# Mutations in a minibinder against a transposase IS200-like domain-containing protein

The target is a transposase IS200-like domain-containing protein from Ignavibacteria.

Target sequence: MYNQKQHHRRSIRLGEYDYSIPNWYYVTICTKNFKCWFGEIKNSKVIHNELGKTTVRYFNGIPEHFKNTELDYFVVMPNHVHGIIIIGDDVGTLDRVSLQEGEFGKMVKNSLSIIINQYKGSVTRFARQNGYPGFTWQSRFYEHIIRNDNDLFRIRTYIENNPLKWEIDEYYNTE

Starting binder sequence: MSIKAFKRFLRDAIKKLEGRDEELRQMVKFLYHRLELDVENGIFGALRFYYEVLKENKKMREILEGFDIDEFLKELREAEE

The two are predicted to dock like this:
Amino acid sequence: MYNQKQHHRRSIRLGEYDYSIPNWYYVTICTKNFKCWFGEIKNSKVIHNELGKTTVRYFNGIPEHFKNTELDYFVVMPNHVHGIIIIGDDVGTLDRVSLQEGEFGKMVKNSLSIIINQYKGSVTRFARQNGYPGFTWQSRFYEHIIRNDNDLFRIRTYIENNPLKWEIDEYYNTE
Amino acid sequence: MSIKAFKRFLRDAIKKLEGRDEELRQMVKFLYHRLELDVENGIFGALRFYYEVLKENKKMREILEGFDIDEFLKELREAEE
Repeated sequence: MYNQKQHHRRSIRLGEYDYSIPNWYYVTICTKNFKCWFGEIKNSKVIHNELGKTTVRYFNGIPEHFKNTELDYFVVMPNHVHGIIIIGDDVGTLDRVSLQEGEFGKMVKNSLSIIINQYKGSVTRFARQNGYPGFTWQSRFYEHIIRNDNDLFRIRTYIENNPLKWEIDEYYNTE
Repeated sequence: MSIKAFKRFLRDAIKKLEGRDEELRQMVKFLYHRLELDVENGIFGALRFYYEVLKENKKMREILEGFDIDEFLKELREAEE
């Protein structure tokens, strides 16, 4: 787990930070039908099996494959992955005057789709080769553009607390 | 439909599915858990995503029949404000 690097690279920026350059994406990627392929929760912590550990390792590997990316917080839960991916602006070294805001956002979002699809494919390939032949992802993924510091704080807290909140006893959740 | 009414509906579906269709039961439990966590943290867009991918399953579409996710999310946002 590369938590120390992620924590060191986080910063709360004072004043108005322009999250549109680079773009900070919160993503959620789910297993097919939310089956718990990656492990289980024990004592409010995720206990990963081999596929789960590989899923963590491959997420950490995204910046090695996509040099214009950085990672913030992420977690691999038994049946889904939450993460913050920061996509650097290779387009920003080009003529931005010719791009409308919507066109720029579409270009960066397409890059995110490529990153996520390659990540999903790598995990699936590992699963097929290593005793998880039925493993599949749910189609599509959720993405949310982080636009300000309060949004970032809320999402970081959500990711950090995901393992703890997994064990809420639904049998005692009355009206 | 209120969030309390929807949570009660999902909880009842979870109990009805026990011992009958465990895969479907887990899908409903996932949605139930996400309602609590995502509403608590204001991440309403993810709820739409979960709703839509769950409806790709025919049995889940039957469970969710008549539920209007757009109206539900609108009510959640108005209550937050």

All structures and binding effects described here are predicted by computation rather than measured in the laboratory.

## 1. E36->Q/F49->I

E36->Q/F49->I is predicted to be strongly affinity-reducing, so the starting design remains the parent. Binder F49, on helix 3, lies against target R140, F141 and Y142, whereas E36, on helix 2, has no stable contact. The mutant cannot be placed reliably on the target. Loss of the flat ring is the likelier cause, although the two mutations are not separated.

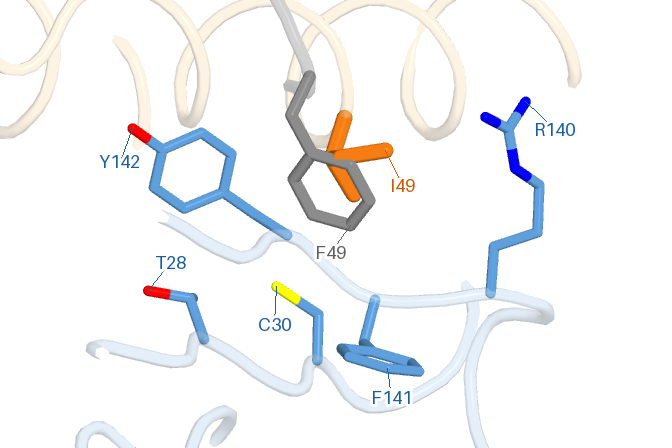
Binder F49->I near target R140, F141 and Y142, with the old side chain gray, the new one orange and target residues blue. Here and below, any dashes link polar atoms that lie close in one sampled model; the discussion ignores those that don't recur across predictions.

## 2. K7->R/E52->V

With K7->R/E52->V, the design is expected to roughly match the parent, which is retained. On helix 1, R7 grazes target N173, where lysine made no lasting contact. On helix 3, valine gives up the salt bridge from E52 to target R140, suggesting that this charge pair is dispensable.

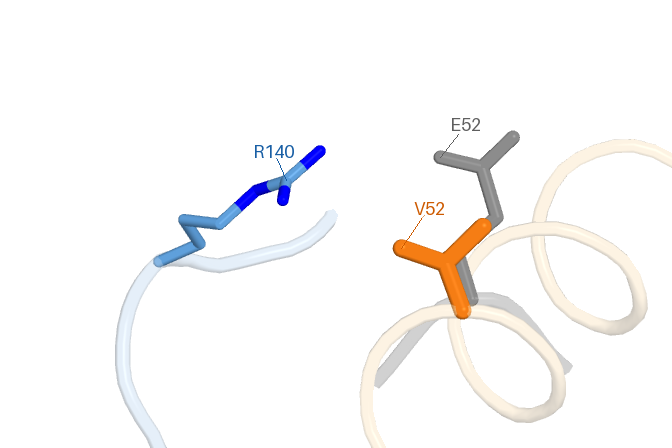
Binder E52->V beside target R140.

## 3. I43->Y/F49->L

Versus the parent, I43->Y/F49->L is predicted to bind far worse and is discarded. Binder loop residue 43 leaves target Y158 for H144 and I155, hydrogen bonding to H144 and D151. L49 keeps only target Y142 of the ring's former partners. The new bonds apparently cannot offset the lost packing, though either mutation could be responsible.

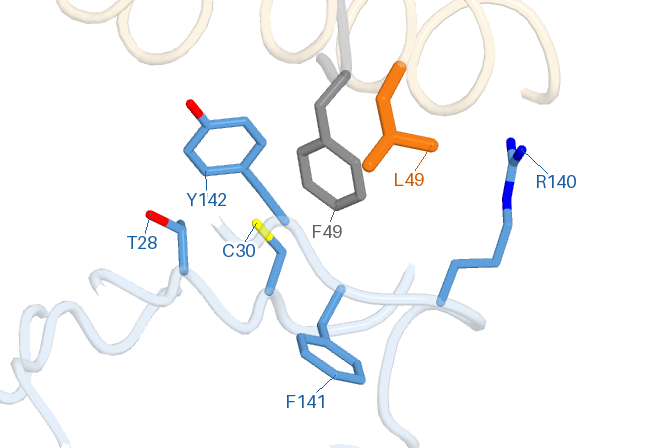
Binder F49->L near target R140, F141 and Y142.

## 4. F30->V/F49->D

For F30->V/F49->D, predicted binding is sharply down, and the parent stands. Binder F30, on helix 2, normally rests against target F34, N79 and H80. The mutant has no dependable bound structure, plausibly because it shrinks this side chain while also replacing the F49 ring with a short, charged one.

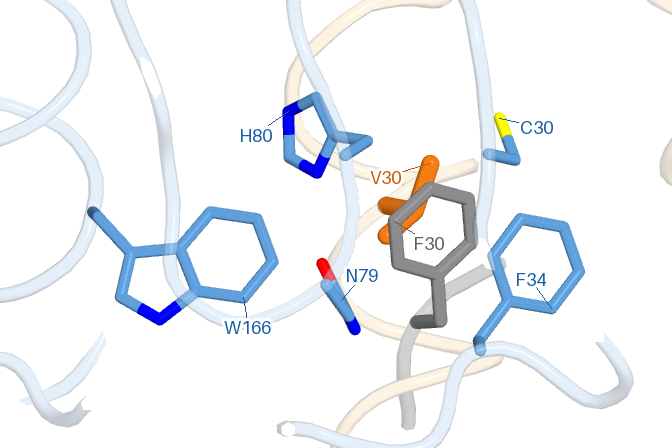
Binder F30->V near target F34, N79 and H80.

## 5. F30->Y/A46->F

The modelled interface of F30->Y/A46->F is likely far worse than the parent's, and neither mutation is kept. Y30 exchanges target N79 for W166 and hydrogen bonds to H80. On helix 3, F46 reaches target T28 and H82 as well as alanine's partner, Y142. However, binder R34 loses its bond to target H80, and binder E40 its salt bridge to K165, so the added bulk may disturb other contacts.

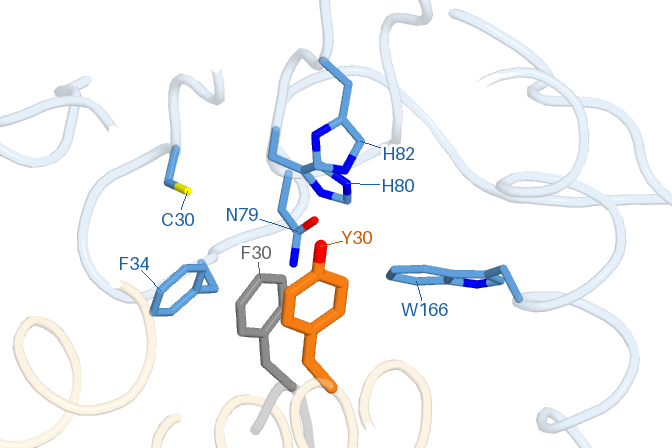
Binder F30->Y among target F34, N79, H80 and W166.

## 6. L54->Q

L54->Q is classed as affinity-reducing in the prediction and is dropped. This helix 3 position touches target F34 with either side chain, but the binder shifts, and its R34 and D38 lose hydrogen bonds to target H80 and Y158, respectively. A polar amide is probably a poorer partner than leucine for the target's phenyl ring.

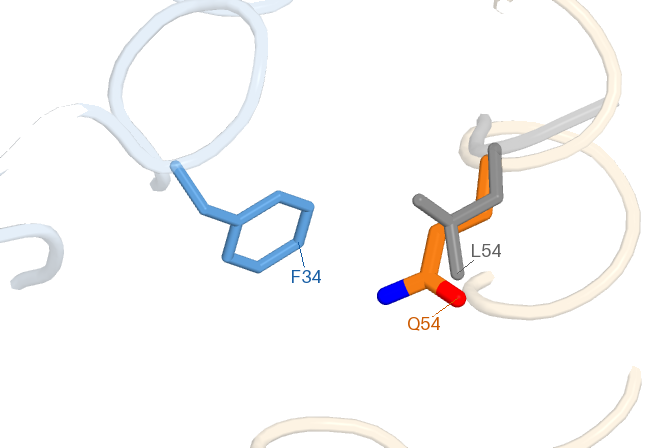
Binder L54->Q beside target F34.

## 7. F49->E

If F49->E is made, the parent is expected to remain the better binder, so it is retained. Glutamate keeps contact with target Y142 but loses R140 and F141, and the binder moves. No salt bridge joins it to R140, which suggests that this patch rewards broad nonpolar packing more than an opposite charge.

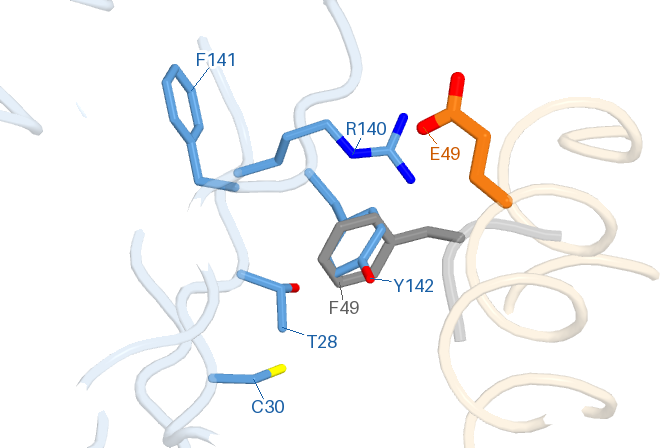
Binder F49->E near target R140, F141 and Y142.

## 8. L37->F

Compared with the parent, L37->F is predicted to bind better, and it becomes the new parent. On helix 2, leucine touched target K165; phenylalanine instead lies against R154, I155 and Y158. The binder resettles, gaining a salt bridge from its R25 to target E170 while its R34 releases target H80 and H82. The larger ring probably covers more nonpolar surface on this target helix, though the rearrangement may also contribute.

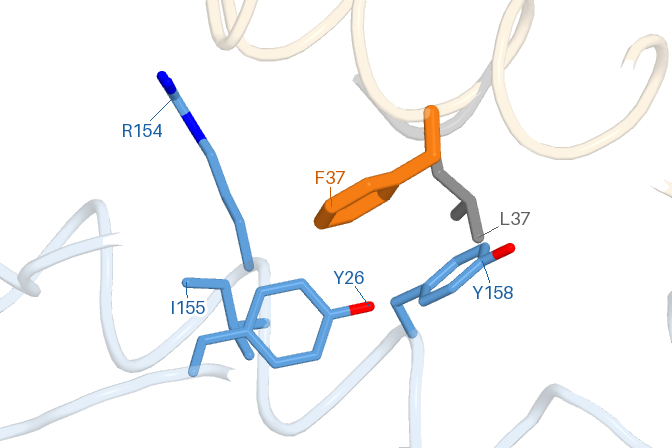
Binder L37->F near target R154, I155 and Y158, with the old binder laid onto the new pose.

## 9. R34->N/F49->M

The prediction for R34->N/F49->M is that binding goes down, leaving the parent unchanged. On helix 2, residue 34 trades a hydrogen bond to target T28 for bonds to H82 and Y158, while M49 preserves the ring's partners. Elsewhere, binder F30 and Y50 lose contacts with target T28, while binder H33 gains hydrogen bonds. These mixed changes do not clearly explain the decline.

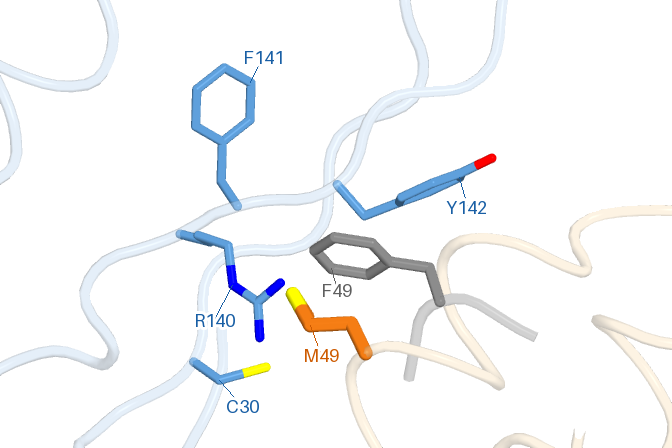
Binder F49->M near target C30, R140, F141 and Y142.

## 10. F37->N/F49->M

F37->N/F49->M likely gives a far poorer computed interface than the parent and is rejected. No reliable binding arrangement emerges. Since methionine could keep the contacts of F49 in the previous design, suspicion falls on the small, polar N37, which is unlikely to replace a ring against target R154, I155 and Y158.

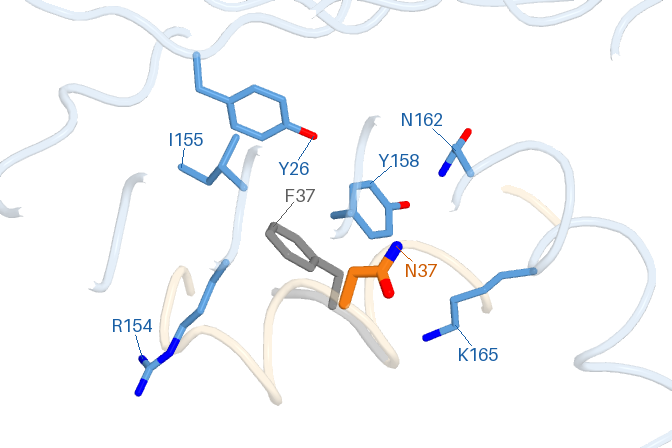
Binder F37->N near target R154, I155 and Y158, with the mutant laid onto the parent's pose.

## 11. V53->N

V53->N is computed to reduce affinity greatly and is not carried forward. On helix 3, valine touches target Q138; asparagine keeps that contact, adds a hydrogen bond to it and reaches target F34. Binder K29 and Y50, however, lose bonds to the target backbone. Stripping water from the amide may also cost more than its new bond returns.

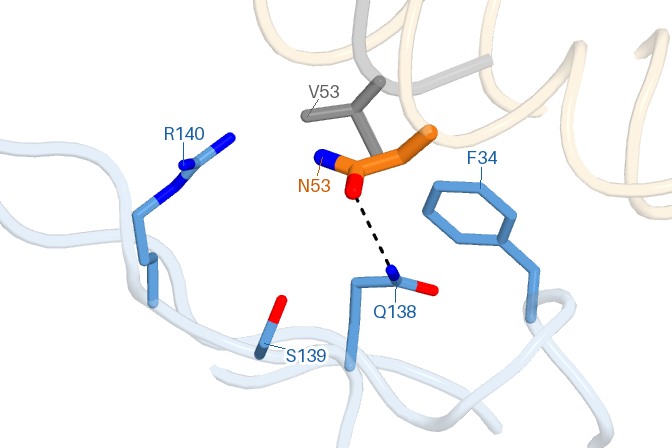
Binder V53->N near target F34 and Q138.

## 12. N41->Y/Y50->L

With N41->Y/Y50->L, the parent is predicted to stay the stronger binder and is kept. On helix 2, Y41 extends from target R154 to T157 and Y158 and hydrogen bonds to N161. On helix 3, Y50 had contacted target T28, C30 and Y142 and hydrogen bonded to the target backbone; leucine, lacking both ring and hydroxyl, meets only target F34. That loss may outweigh the gains at position 41 as the binder shifts.

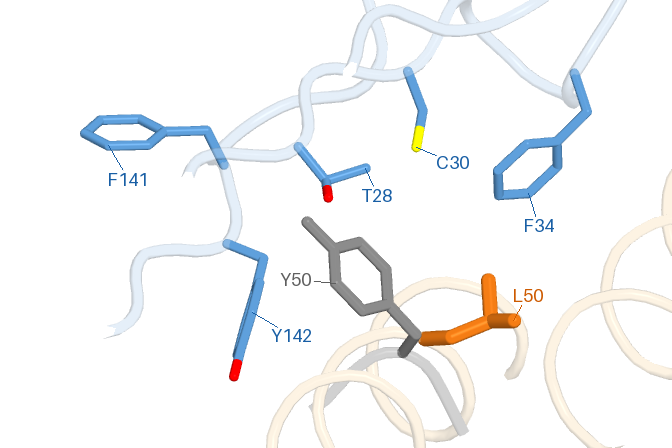
Binder Y50->L near target T28, C30, F34 and Y142.

## 13. I43->L

Relative to the parent, I43->L is predicted to bind about equally well, and the parent stays. Both isomers touch target H144 from the binder's loop, consistent with an exchange that conserves size and hydrophobicity.

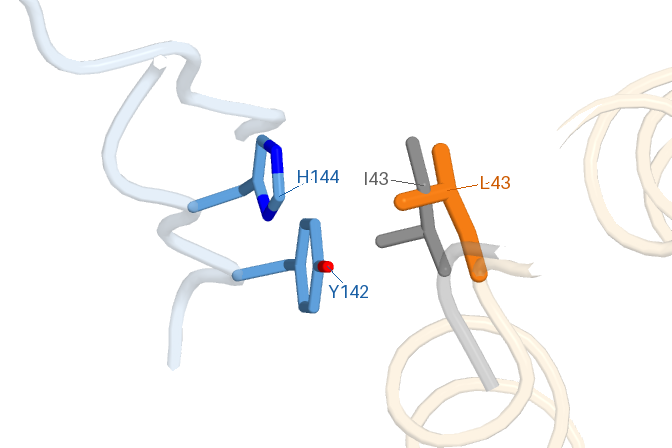
Binder I43->L near target Y142 and H144.

## 14. H33->S/I43->L

For H33->S/I43->L, predicted binding is up, and both mutations enter the parent. On helix 2, serine keeps histidine's hydrogen bond to target D169 but sheds its packing against W166 and D169. The binder shifts, taking L43 from target H144 to Y26 and Y158, while binder R34 bonds to target Y158 and N162. Because I43->L alone was neutral, the smaller S33 appears to permit the gain, perhaps in cooperation with leucine.

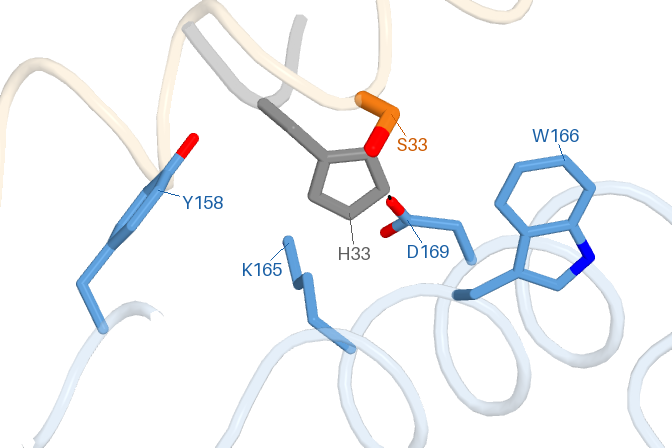
Binder H33->S near target W166 and D169.

## 15. A46->V/E52->D

The predicted interface of A46->V/E52->D is likely better than the parent's, and this design replaces it. V46 keeps target Y142 and adds Y26, while residue 52 only brushes target R140 before and after. As the binder adjusts, its F30 gains target N79 and W166. Modestly greater hydrophobic bulk at position 46 is the plausible explanation, but it is not tested alone.

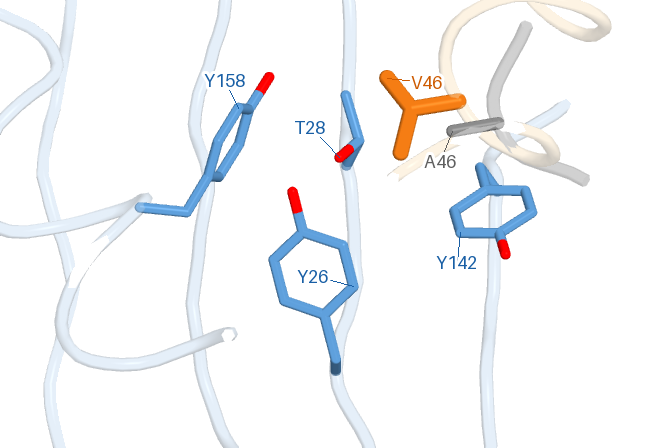
Binder A46->V near target Y26 and Y142.

## 16. I14->W/L43->V

I14->W/L43->V is predicted to be affinity-reducing and is set aside. On helix 1, I14 had only a marginal contact with target Y172, and tryptophan makes no stable one. V43 retains target Y158 but loses Y26, suggesting that valine is too short to span both tyrosines.

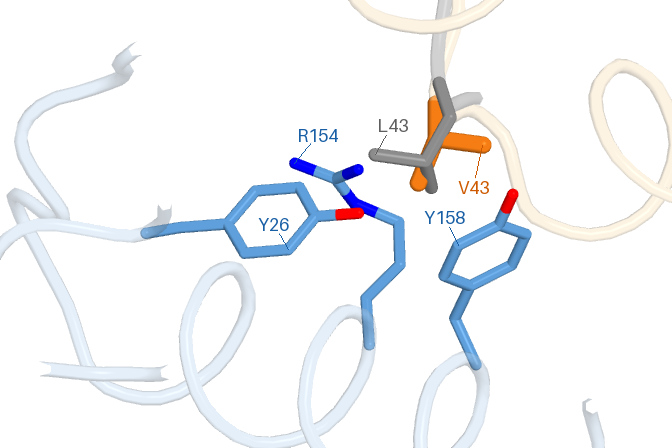
Binder L43->V near target Y26, R154 and Y158.

## 17. V46->E/E56->D

If V46->E/E56->D is introduced, the parent is expected to bind better, so it is retained. In a shifted complex, E46 keeps target Y142 but loses Y26. On helix 3, the shorter D56 preserves the salt bridge to target R140 but not the hydrogen bond to Q138. Either loss could account for the decline.

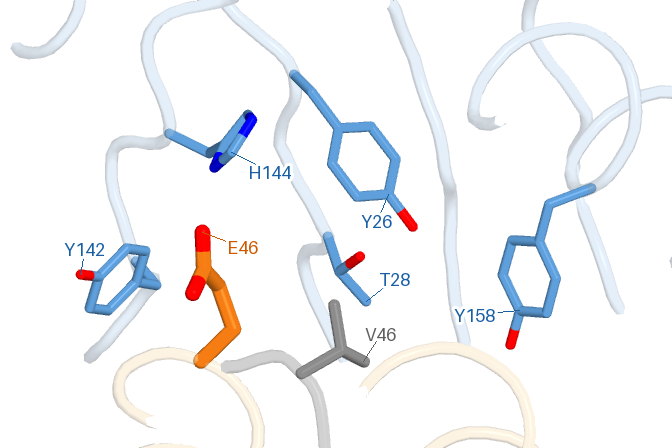
Binder V46->E near target Y26, T28 and Y142.

## 18. V46->E/F49->M

Versus the parent, V46->E/F49->M is modelled to bind about as well and is not adopted. Here E46 hydrogen bonds to target Y26, T28 and Y158. M49 keeps target F141 and Y142, exchanging C30 and R140 for T28. Glutamate thus seems tolerable when hydroxyl-bearing residues satisfy its carboxylate, an arrangement that flexible methionine may allow.

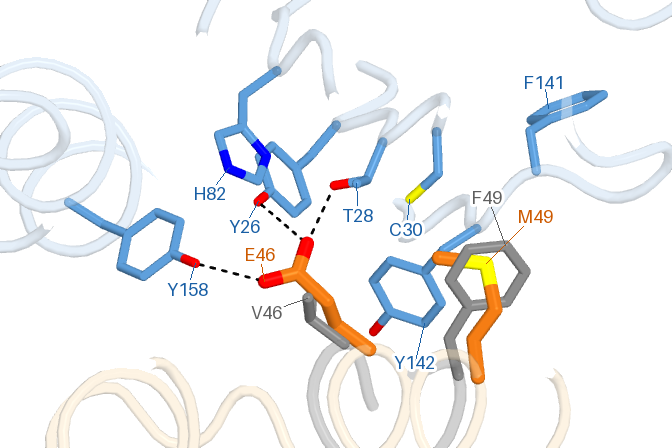
Binder V46->E/F49->M near target Y26, T28, F141, Y142 and Y158.

## The final design and what the target favors

The best design is design 15, which carries H33->S/L37->F/I43->L/A46->V/E52->D. It is predicted to bind far better than the starting design, with a confidently modelled interface.

Final binder sequence: MSIKAFKRFLRDAIKKLEGRDEELRQMVKFLYSRLEFDVENGLFGVLRFYYDVLKENKKMREILEGFDIDEFLKELREAEE

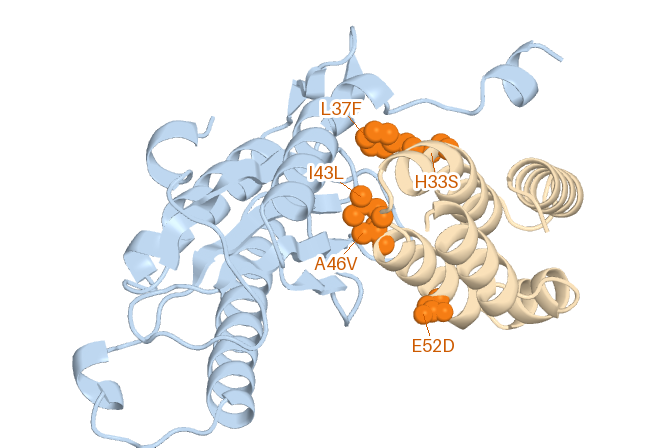
The final complex, with the target pale blue, the binder pale orange and side chains that differ from the start as orange spheres.

The predictions favor a binder that meets this target's aromatic residues with well-fitted nonpolar side chains. On helix 2, binder F30 lies against target F34, N79, H80 and W166, and binder F37 against target Y158, N161, N162 and K165. Binder R34 and D38 add hydrogen bonds to target Y158. A small serine at 33 is favored alongside leucine at loop position 43, which spans target Y26 and Y158.

On helix 3, the predictions favor valine at 46 against target Y26 and Y142, phenylalanine at 49 against target R140, F141 and Y142, and tyrosine at 50 beside target C30 and F34. Positions 53 and 54 do better as aliphatic residues, and binder E56 supplies polar links to target Q138 and R140.

The clearest things to avoid, each predicted to weaken binding on its own, are glutamate at 49 and the amides tried at 53 and 54. Paired mutations also argue, less directly, against removing the rings at 30, 37 and 50 or shortening residue 43. Of the replacements at 49, only methionine appears in a design that matches its parent, and only together with E46. Extra hydrogen bonds alone do not reliably improve predicted binding.